# A helical minibinder against a wheat zinc-binding domain protein

The starting design was a 73-residue minibinder that laid its second and third helices against a mostly helical site on a reverse transcriptase zinc-binding domain-containing protein from Triticum.

Target: MIRKHWSLLTEHQDCDICPASESASHIVLRCFPASVIWATFHMNDLASSSTDIVHFMHRAQQAWINSRGVHILFAAAAVTLWHARNDRIFNNKRWPPSYLRREVHDEVSQARQKASTMKHRRQEQESARREKLRQAFLKKRLDKLMAEKQASSASDDQPNS

Starting binder: DDDDDDDDRRRRRGGGSRAARRLMRPMEKILEPLLRLLFKLYENDDDDDDDDLFERLFYIFVIFLIIAMEIFR

Computed backbone of the complex, before any changes:
């Protein structure tokens, strides 16, 4: 029963868009919808020249300073491409290329903006804490100097007895 | 419903089988929270040296997505 269903699914594994066998690498790296997304992020040459998803991610991580940004981009792109493919096959709904591009771009941009905002807030809080400590240190030093000056004045005012 | 065989007879209209769609929806319900968790970890990154959790979740997500793509082909 399961083998029969698997066999039926395997027999229909060609891509619904192009004359190629459909695989995860095809859906995410090679097919036209994938090329729309990767071109938007200037990664289409990298995607087309990589042998599989692991190879693509390895090369992308080496090319970018922020490796987590590349992971988030891939995750958003892959899920979007998977959903777009499922809509084509199961719901007869085609996503326009511009919508595909905008969906991934906006998701990644929002995440980067939130991360930047959170980092700035942490840096401001740390800077305020350091300034508080600096002012406490300076106050302690001033209090010590004032105590030393007052002690010196008291000593000068003392008569020889 | 036993009349769901009518949907199979209408498969010439395009779209996938009812069984494949039914299996696909639970996988989509797993993928979306995983993606949201990845984004949350990314957004709250403190530059800690513990990147292992994010990377472990990322590769679990990738493996699950590849399996889903291969099963529903």
């Amino acid at each position: 029963m399961i083998r029969k269903h698997w066999s039926l699914l395997t027999e229909h594994q060609d891509c619904d868009i192009c004359p190629a066998s459909e695989s995860a690498s095809h859906i995410v790296l090679r097919c036209f919808p994938a090329s729309v997304i990767w071109a938007t992020f200037h990664m289409n040459d990298l995607a087309s020249s990589s042998t599989d998803i692991v190879h693509f991610m390895h090369r992308a991580q080496q090319a970018w300073i922020n490796s987590r940004g590349v992971h988030i981009l891939f995750a958003a792109a892959a899920v979007t491409l998977w959903h777009a493919r499922n809509d084509r096959i199961f719901n007869n709904k085609r996503w326009p290329p511009s919508y595909l591009r905008r969906e991934v771009h906006d998701e990644v941009s929002q995440a980067r903006q939130k991360a930047s905002t959170m980092k700035h807030r942490r840096q401001e809080q740390e800077s305020a804490r350091r300034e508080k400590l600096r002012q406490a240190f300076l106050k302690k030093r001033l209090d010590k100097l004032m105590a030393e000056k007052q002690a010196s004045s008291a000593s000068d005012d003392q008569p020889n007895s | 419903d036993d009349d769901d065989d009518d949907d199979d007879r209408r498969r010439r209209r395009g779209g996938g089988s009812r069984a494949a769609r039914r299996l696909m929806r639970p996988m989509e319900k797993i993928l979306e929270p995983l993606l949201r968790l990845l984004f949350k970890l990314y957004e709250n990154d403190d530059d800690d040296d513990d990147d292992d959790l994010f990377e472990r979740l990322f590769y679990i997500f990738v493996i699950f997505l590849i399996i889903a793509m291969e099963i529903f082909r």

The binder's Leu31, Leu35, Phe58, Phe61 and Leu65 covered a hydrophobic stretch around target Ala75, Val79 and Trp82. At one end, binder Tyr42 and several aspartates met target Arg68, Arg112 and Arg122. At the other, the binder's C-terminus reached target Gln13 and Arg85.

All structures and effects on binding here are computational predictions, not measurements. Every mutation was made in the binder, and each trial was compared with the template, meaning the best design up to that point.

## The charged rim and the hydrophobic center

Trial 1 introduced Gly14→Gln, Glu43→Gln and Asp51→Tyr, and the binder was predicted to bind less tightly. Asp51 had formed a salt bridge with target Arg68, whereas the tyrosine packed against that arginine and hydrogen-bonded to target Ser67. Gln43 stayed against target Lys114 but without a negative charge, and position 14 had no steady contact either way. Removing acids from a basic patch plausibly explains the drop.

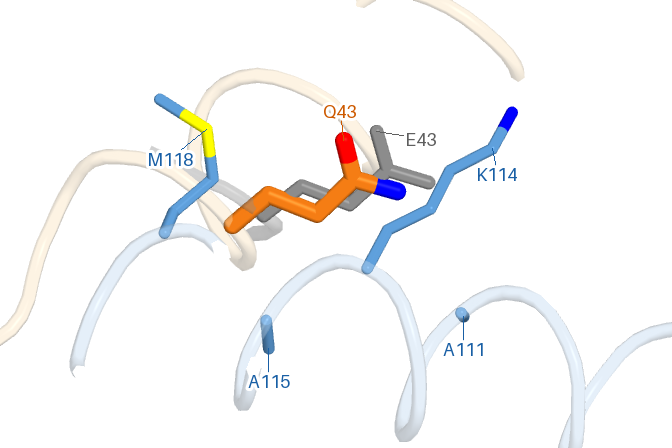
Glu43→Gln near target Ala111, Lys114, Ala115 and Met118, with the old side chain gray, the new one orange and target residues blue. In every panel, a dashed line is a polar contact in that particular model; the text goes by what most predictions agree on, which may be fewer bonds.

For Leu31→Ile with Phe61→His in trial 2, the model expected binding to fall sharply. Leu31 had rested on target Trp82, and Phe61 on target Ala75 and Val79, but the variant could not be placed reliably. A polar histidine probably suited that greasy surface poorly, though beta-branched isoleucine may also have disturbed the helix.

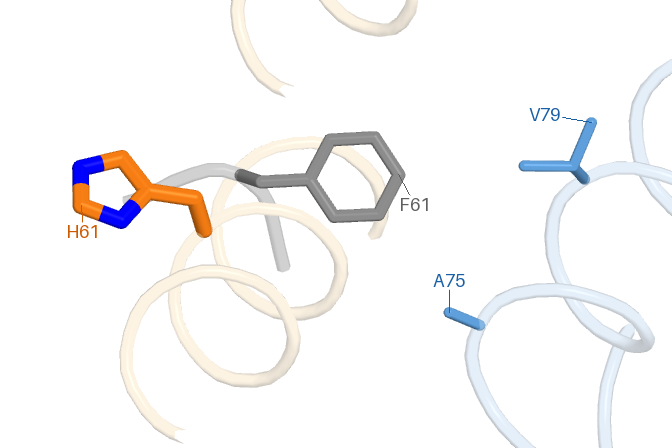
Phe61→His beside target Ala75 and Val79.

With Asp46→Gln, Phe54→Met and Val62→Lys in trial 3, predicted binding was much weaker, and no dependable pose emerged. The mutations removed a salt bridge to target Arg122, took an aromatic ring away from target Arg68, His71 and Ile72, and put a charge where valine had touched target Phe74. Any of these could have been responsible.

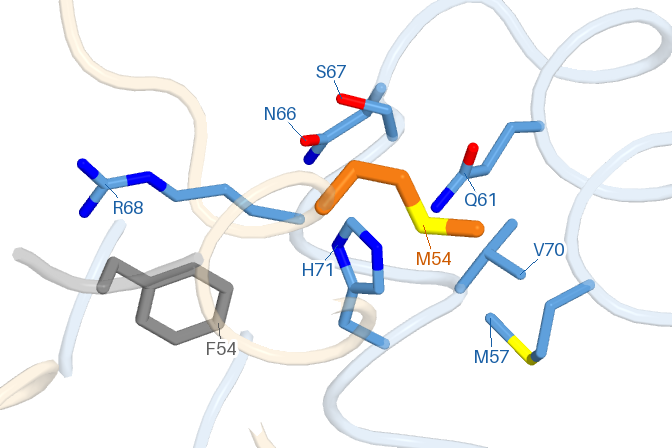
Phe54→Met, overlaid on the template's pose, near target Met57, Arg68 and His71.

## The C-terminal end and the face around target Trp82

Introducing Phe72→Arg and Arg73→Lys in trial 4 left predicted affinity about unchanged. Phe72 had offered only a backbone hydrogen bond to target Arg85. Arg72 packed against target Gln13 and Ile89, hydrogen-bonded to the backbone of target Asp14 and formed a salt bridge with target Glu22. Meanwhile, Lys73 only grazed target Gln13, giving up Arg73's contacts with target His12 and Glu22. Gains and losses seemed to cancel, and the template stayed.

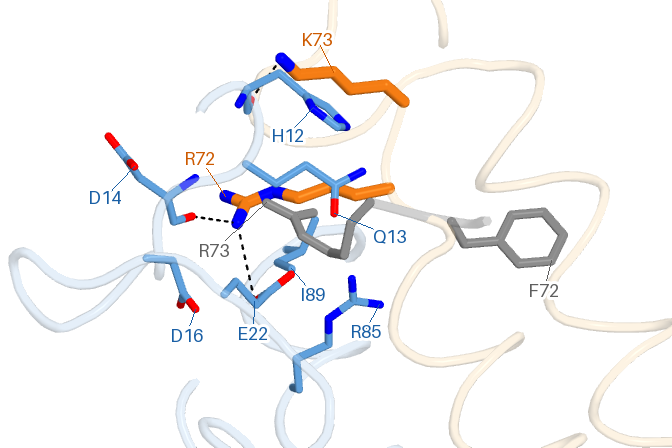
Phe72→Arg and Arg73→Lys near target Gln13, Glu22 and Ile89, with the old binder overlaid on the new pose.

Trial 5 combined Arg36→Ser, Phe61→Tyr and Arg73→His, and predicted affinity went down steeply. The model found no convincing pose. Serine could not reproduce Arg36's salt bridge to target Glu107, and histidine lacked Arg73's reach. Tyrosine added a hydroxyl where Phe61 had met target Ala75 and Val79. As in trial 2, polarity there may have hurt, but it was not tested alone.

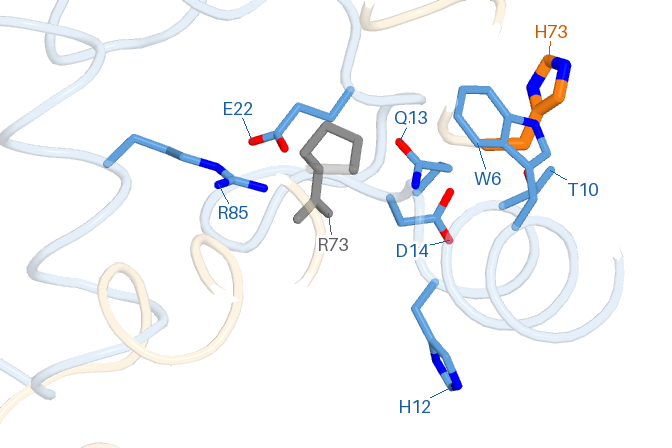
Arg73→His, overlaid on the template's pose, near target His12, Gln13 and Glu22.

Following Asp8→Leu and Phe72→Met in trial 6, the binder was predicted to bind more tightly. Met72 kept the backbone hydrogen bond to target Arg85 and added packing against target Trp82 and Phe90, as a flexible, sulfur-containing side chain often can among aromatic rings. Binder Met27 also reached that tryptophan, while binder Glu28 lost its hydrogen bond to target Asn86. Position 8 made no steady contact, though an indirect contribution cannot be excluded. Both mutations entered the template.

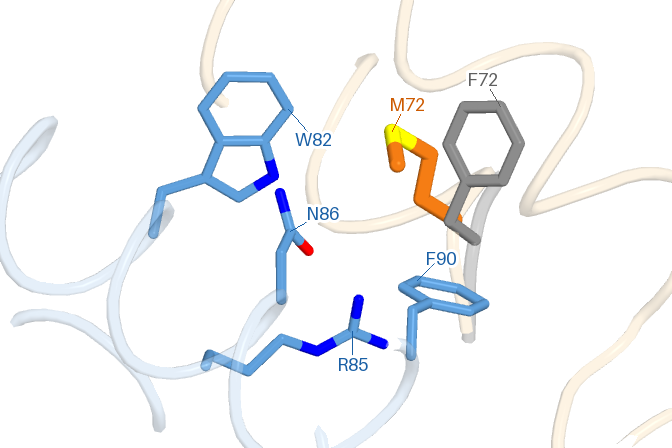
Phe72→Met among target Trp82, Arg85, Asn86 and Phe90.

For Glu28→Ser, Glu32→Ile and Lys40→Tyr in trial 7, the model expected binding to fall. Glu28 had lain across target Trp82 and His83, but the short serine hardly reached the tryptophan. Ile32 only brushed target Val79 and His83, and Tyr40 gained a hydrogen bond to target Arg122. These additions apparently did not cover the losses, which included binder Tyr42's packing on target Ala111 and Arg112.

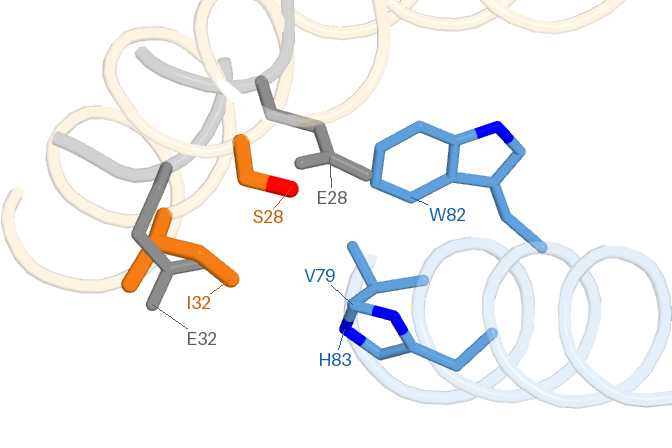
Glu28→Ser and Glu32→Ile near target Val79, Trp82 and His83, with the old binder overlaid on the new pose.

With Ile66→Glu, Met69→Phe and Glu70→Tyr in trial 8, predicted binding was stronger. Phe69 kept methionine's contacts with target Ala24, Ile27, Val28 and Trp82 and extended to target Arg85. Glu66 held on to target Ala24 but not Ile53, which binder Val62 picked up in place of target Phe74. Tyr70 gave up a hydrogen bond to the backbone of target Ala24 and only skimmed target Thr10. A ring filling the hydrophobic pocket is an attractive explanation, though it was never isolated. All three mutations were carried forward.

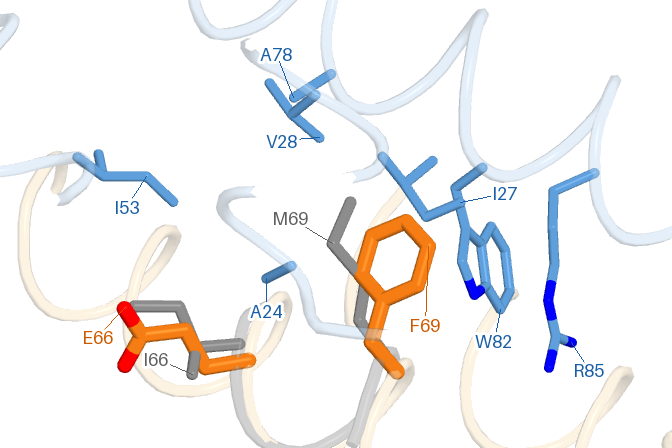
Met69→Phe and Ile66→Glu near target Ala24, Ile27, Val28, Ile53 and Trp82.

Introducing Arg12→Lys, Asp50→Glu and Glu66→His in trial 9 greatly decreased predicted affinity. Lys12 lost only faint contacts with target Asp16 and Ile89, and Glu50 kept the backbone hydrogen bond to target Arg68. His66 even added target Ile53 to its packing on Ala24. The contacts do not account for so large a drop.

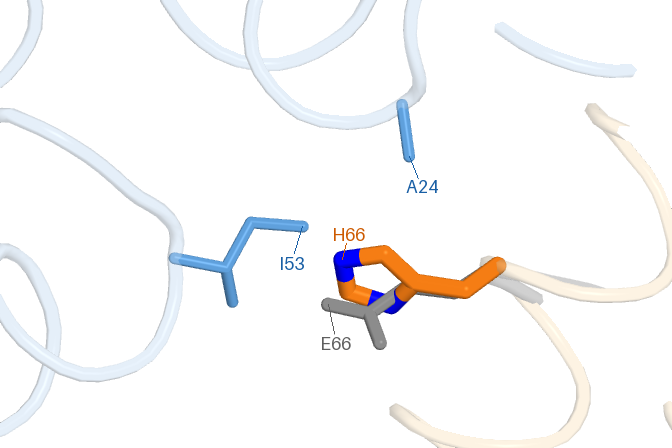
Glu66→His beside target Ala24 and Ile53.

## Helix 2 and its neighbors on helix 3

Trial 10 made Met24→Ser, Glu28→Trp and Glu43→Asp, and predicted affinity went far down. Ser24 kept just a trace of methionine's contact with target Asn86, and the shorter Asp43 no longer packed on target Lys114. Trp28 did cover target Val79, Trp82 and His83, but the binder shifted, taking its Arg21 off target Phe90 and its Tyr42 off target Ala111 and Arg112. Extra bulk in the middle may have come at the expense of both ends.

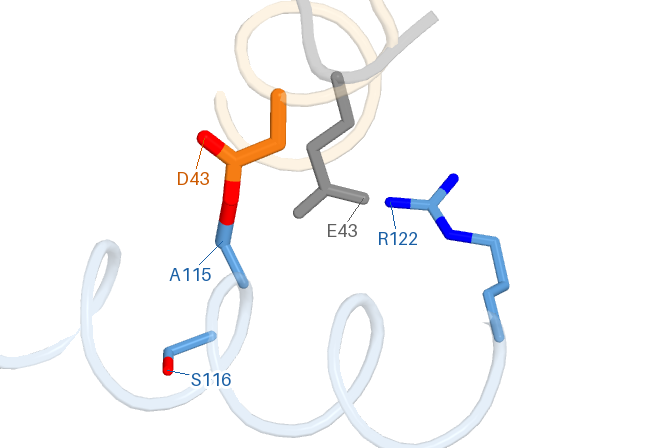
Glu43→Asp near target Ala115, Ser116 and Arg122, with the old binder overlaid on the new pose.

Following Asp7→Ser and Phe58→Tyr in trial 11, the binder was predicted to bind far less tightly, and its placement became uncertain. Asp7 had no steady contact, while Phe58 had nestled against target Met57, His71 and Phe74. That makes the added hydroxyl the likelier cause, since burying one without a hydrogen-bond partner is costly.

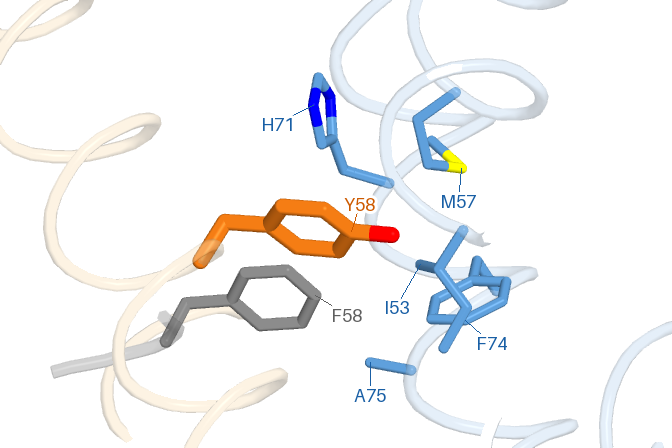
Phe58→Tyr among target Ile53, Met57, His71, Phe74 and Ala75.

For Met24→Arg with Arg36→His in trial 12, the model expected a large fall in binding. Arg24 made only glancing contact around target Asn86, where methionine had packed. His36 lost the salt bridge to target Glu107, which may have helped hold helix 2 in register. The pose moved, and binder Tyr42 again left target Ala111 and Arg112.

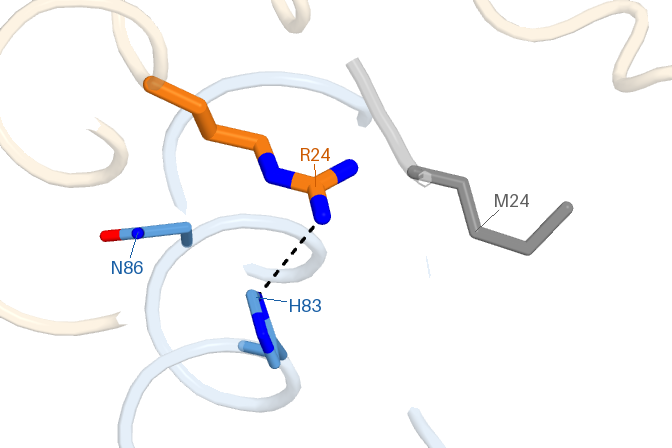
Met24→Arg near target His83 and Asn86, with the old binder overlaid on the new pose.

With Met24→Arg and Tyr42→Asp in trial 13, predicted binding was much weaker. Tyr42 had spanned target Arg68, Ile72, Ala111, Arg112 and Ala115, but aspartate reached only the isoleucine. In the shifted pose, Arg24 moved from target Asn86 to Phe90, and binder Glu32 came close to the like-charged target Glu107. Losing the broad ring probably loosened that end of the interface.

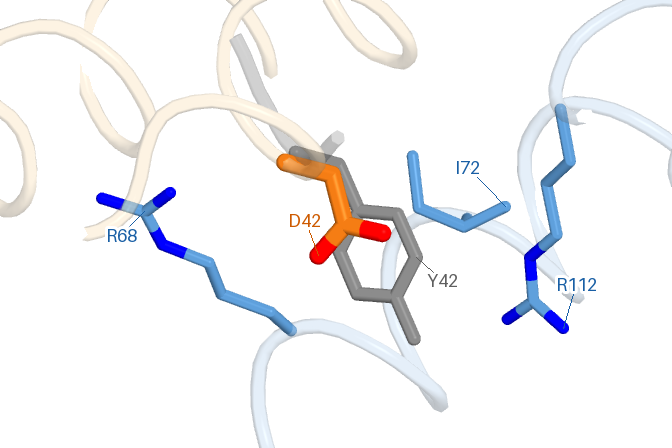
Tyr42→Asp near target Arg68, Ile72 and Arg112, with the old binder overlaid on the new pose.

Introducing Glu28→Ser and Tyr42→Asp in trial 14 sharply decreased predicted affinity. Ser28 lost target Trp82 and His83 as the binder shifted. Asp42 touched target Ile72 and this time formed a salt bridge with target Arg68, yet the pair still fared badly. A matching charge appeared to be a poor substitute for the lost packing.

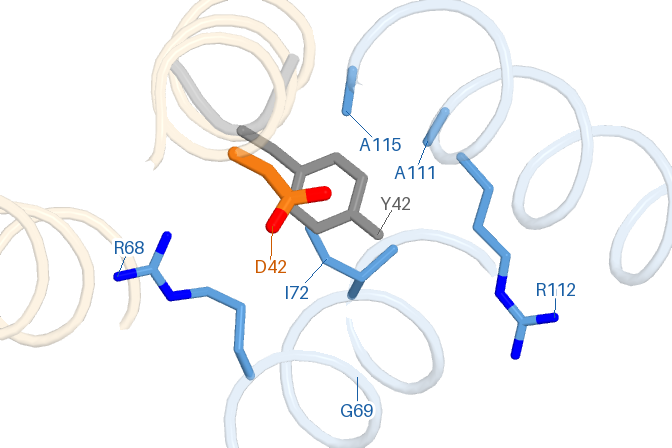
Tyr42→Asp among target Arg68, Ile72, Ala111, Arg112 and Ala115.

For the Glu28→Ser and Lys40→Tyr variant of trial 15, predicted affinity went down steeply. Ser28 kept target Trp82 but lost His83, and Tyr40 found new packing on target Met118 and Lys119. The accompanying shift pulled binder Tyr42 off target Ala111, Arg112 and Ala115 and brought binder Arg36 near the positive target Lys114. The same pair lost less in trial 7, but that variant had Ile32 and an earlier template.

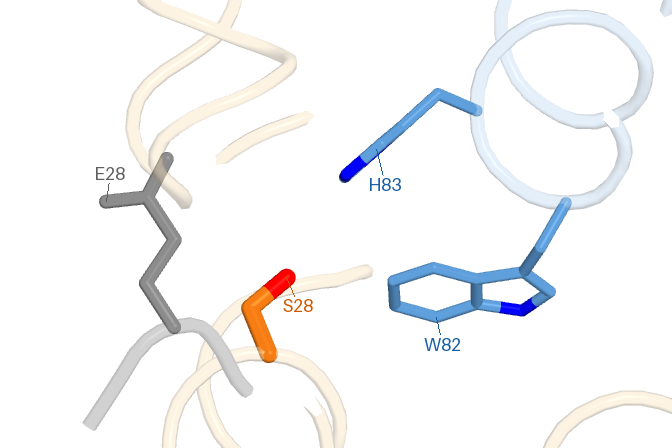
Glu28→Ser beside target Trp82 and His83, with the old binder overlaid on the new pose.

Following Met27→Phe and Tyr42→Asp in trial 16, the binder was predicted to bind much less tightly, with no trustworthy pose. Met27 had leaned on target Trp82, where a rigid ring may have fitted poorly. Still, Asp42 had now fared badly with three different partners, which pointed toward the missing tyrosine.

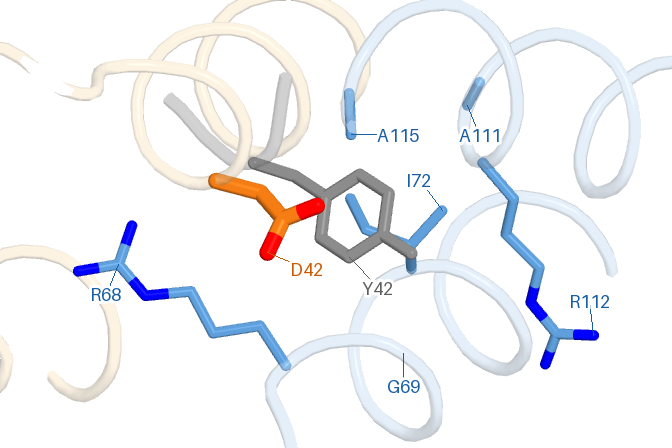
Tyr42→Asp, overlaid on the template's pose, near target Arg68, Ile72, Ala111 and Arg112.

For Gly14→Glu with Glu28→Arg in trial 17, the model expected binding to fall. Position 14 again made no steady contact, and Arg28 packed on target Trp82 and His83 just as glutamate had. Binder Met24 gained target Phe90, while binder Tyr42 lost target Ala111. The charge reversal may have mattered, but the contacts give no clear reason.

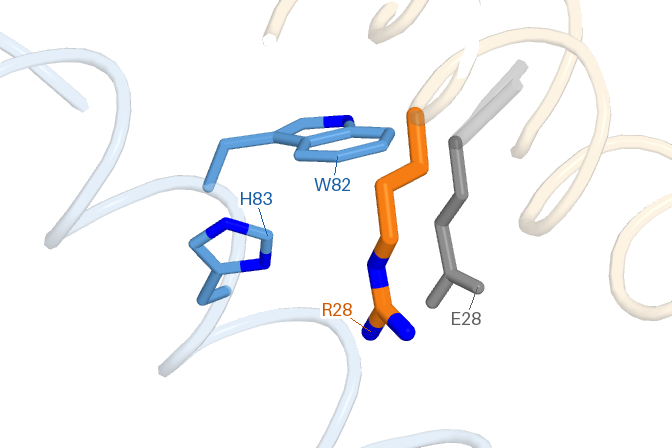
Glu28→Arg against target Trp82 and His83.

With Leu38→Met, Glu55→Met and Arg73→Lys in trial 18, predicted binding was far weaker. Met38, like the leucine, only grazed target Ile72 and Ala75. Met55 packed against target His71 but could not keep glutamate's hydrogen bond to it, and Lys73 lost contact with target Gln13. Those polar contacts may have mattered, although Lys73 had been tolerated alongside Arg72, and such small changes leave the size of the drop unexplained.

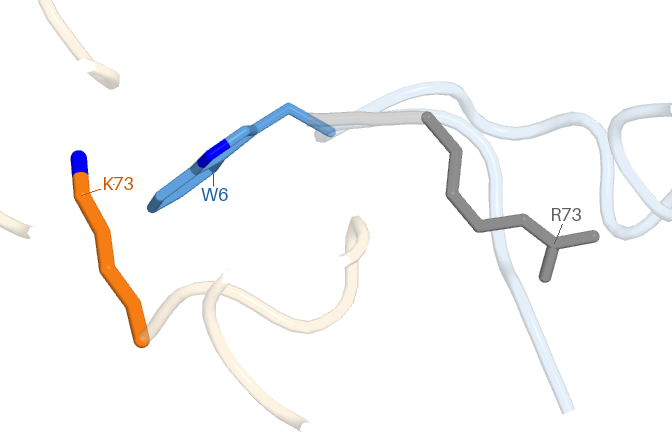
Arg73→Lys near target Trp6, with the old binder overlaid on the new pose.

## What this target wants from a binder

The best design was the template from trial 8, carrying Asp8→Leu, Ile66→Glu, Met69→Phe, Glu70→Tyr and Phe72→Met. It was predicted to bind more tightly than the start, through a confidently modelled interface.

Final binder: DDDDDDDLRRRRRGGGSRAARRLMRPMEKILEPLLRLLFKLYENDDDDDDDDLFERLFYIFVIFLEIAFYIMR

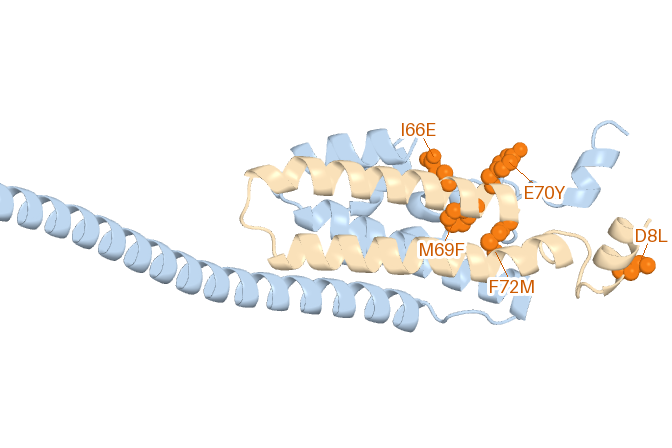
The final complex, with the target pale blue, the binder pale orange and side chains that differ from the start as orange spheres.

Because mutations always came in groups, the preferences at single positions are inferences. The predictions favored a nonpolar center, with binder Phe58 against target Met57, His71 and Phe74, binder Phe61 on target Ala75 and Val79, and binder Leu31 on target Trp82. Near the C-terminus they favored binder Phe69 in the pocket by target Ile27 and Val28, and a flexible Met72 against target Trp82 and Phe90.

At the opposite end, they favored a large aromatic at binder position 42, reaching from target Arg68 to Ala115. Complementary charges surrounded it, with binder Asp45 and Asp51 on target Arg68, binder Asp46 on target Arg122, and binder Arg36 on target Glu107. Designs also fared better when they kept the binder's Met24, Glu28, Glu43 and Glu55.

The predictions argued against polar groups at binder positions 58, 61 and 62, against shrinking Tyr42, against removing salt bridges, and against gaining a local contact at the price of shifting helix 2 along the target.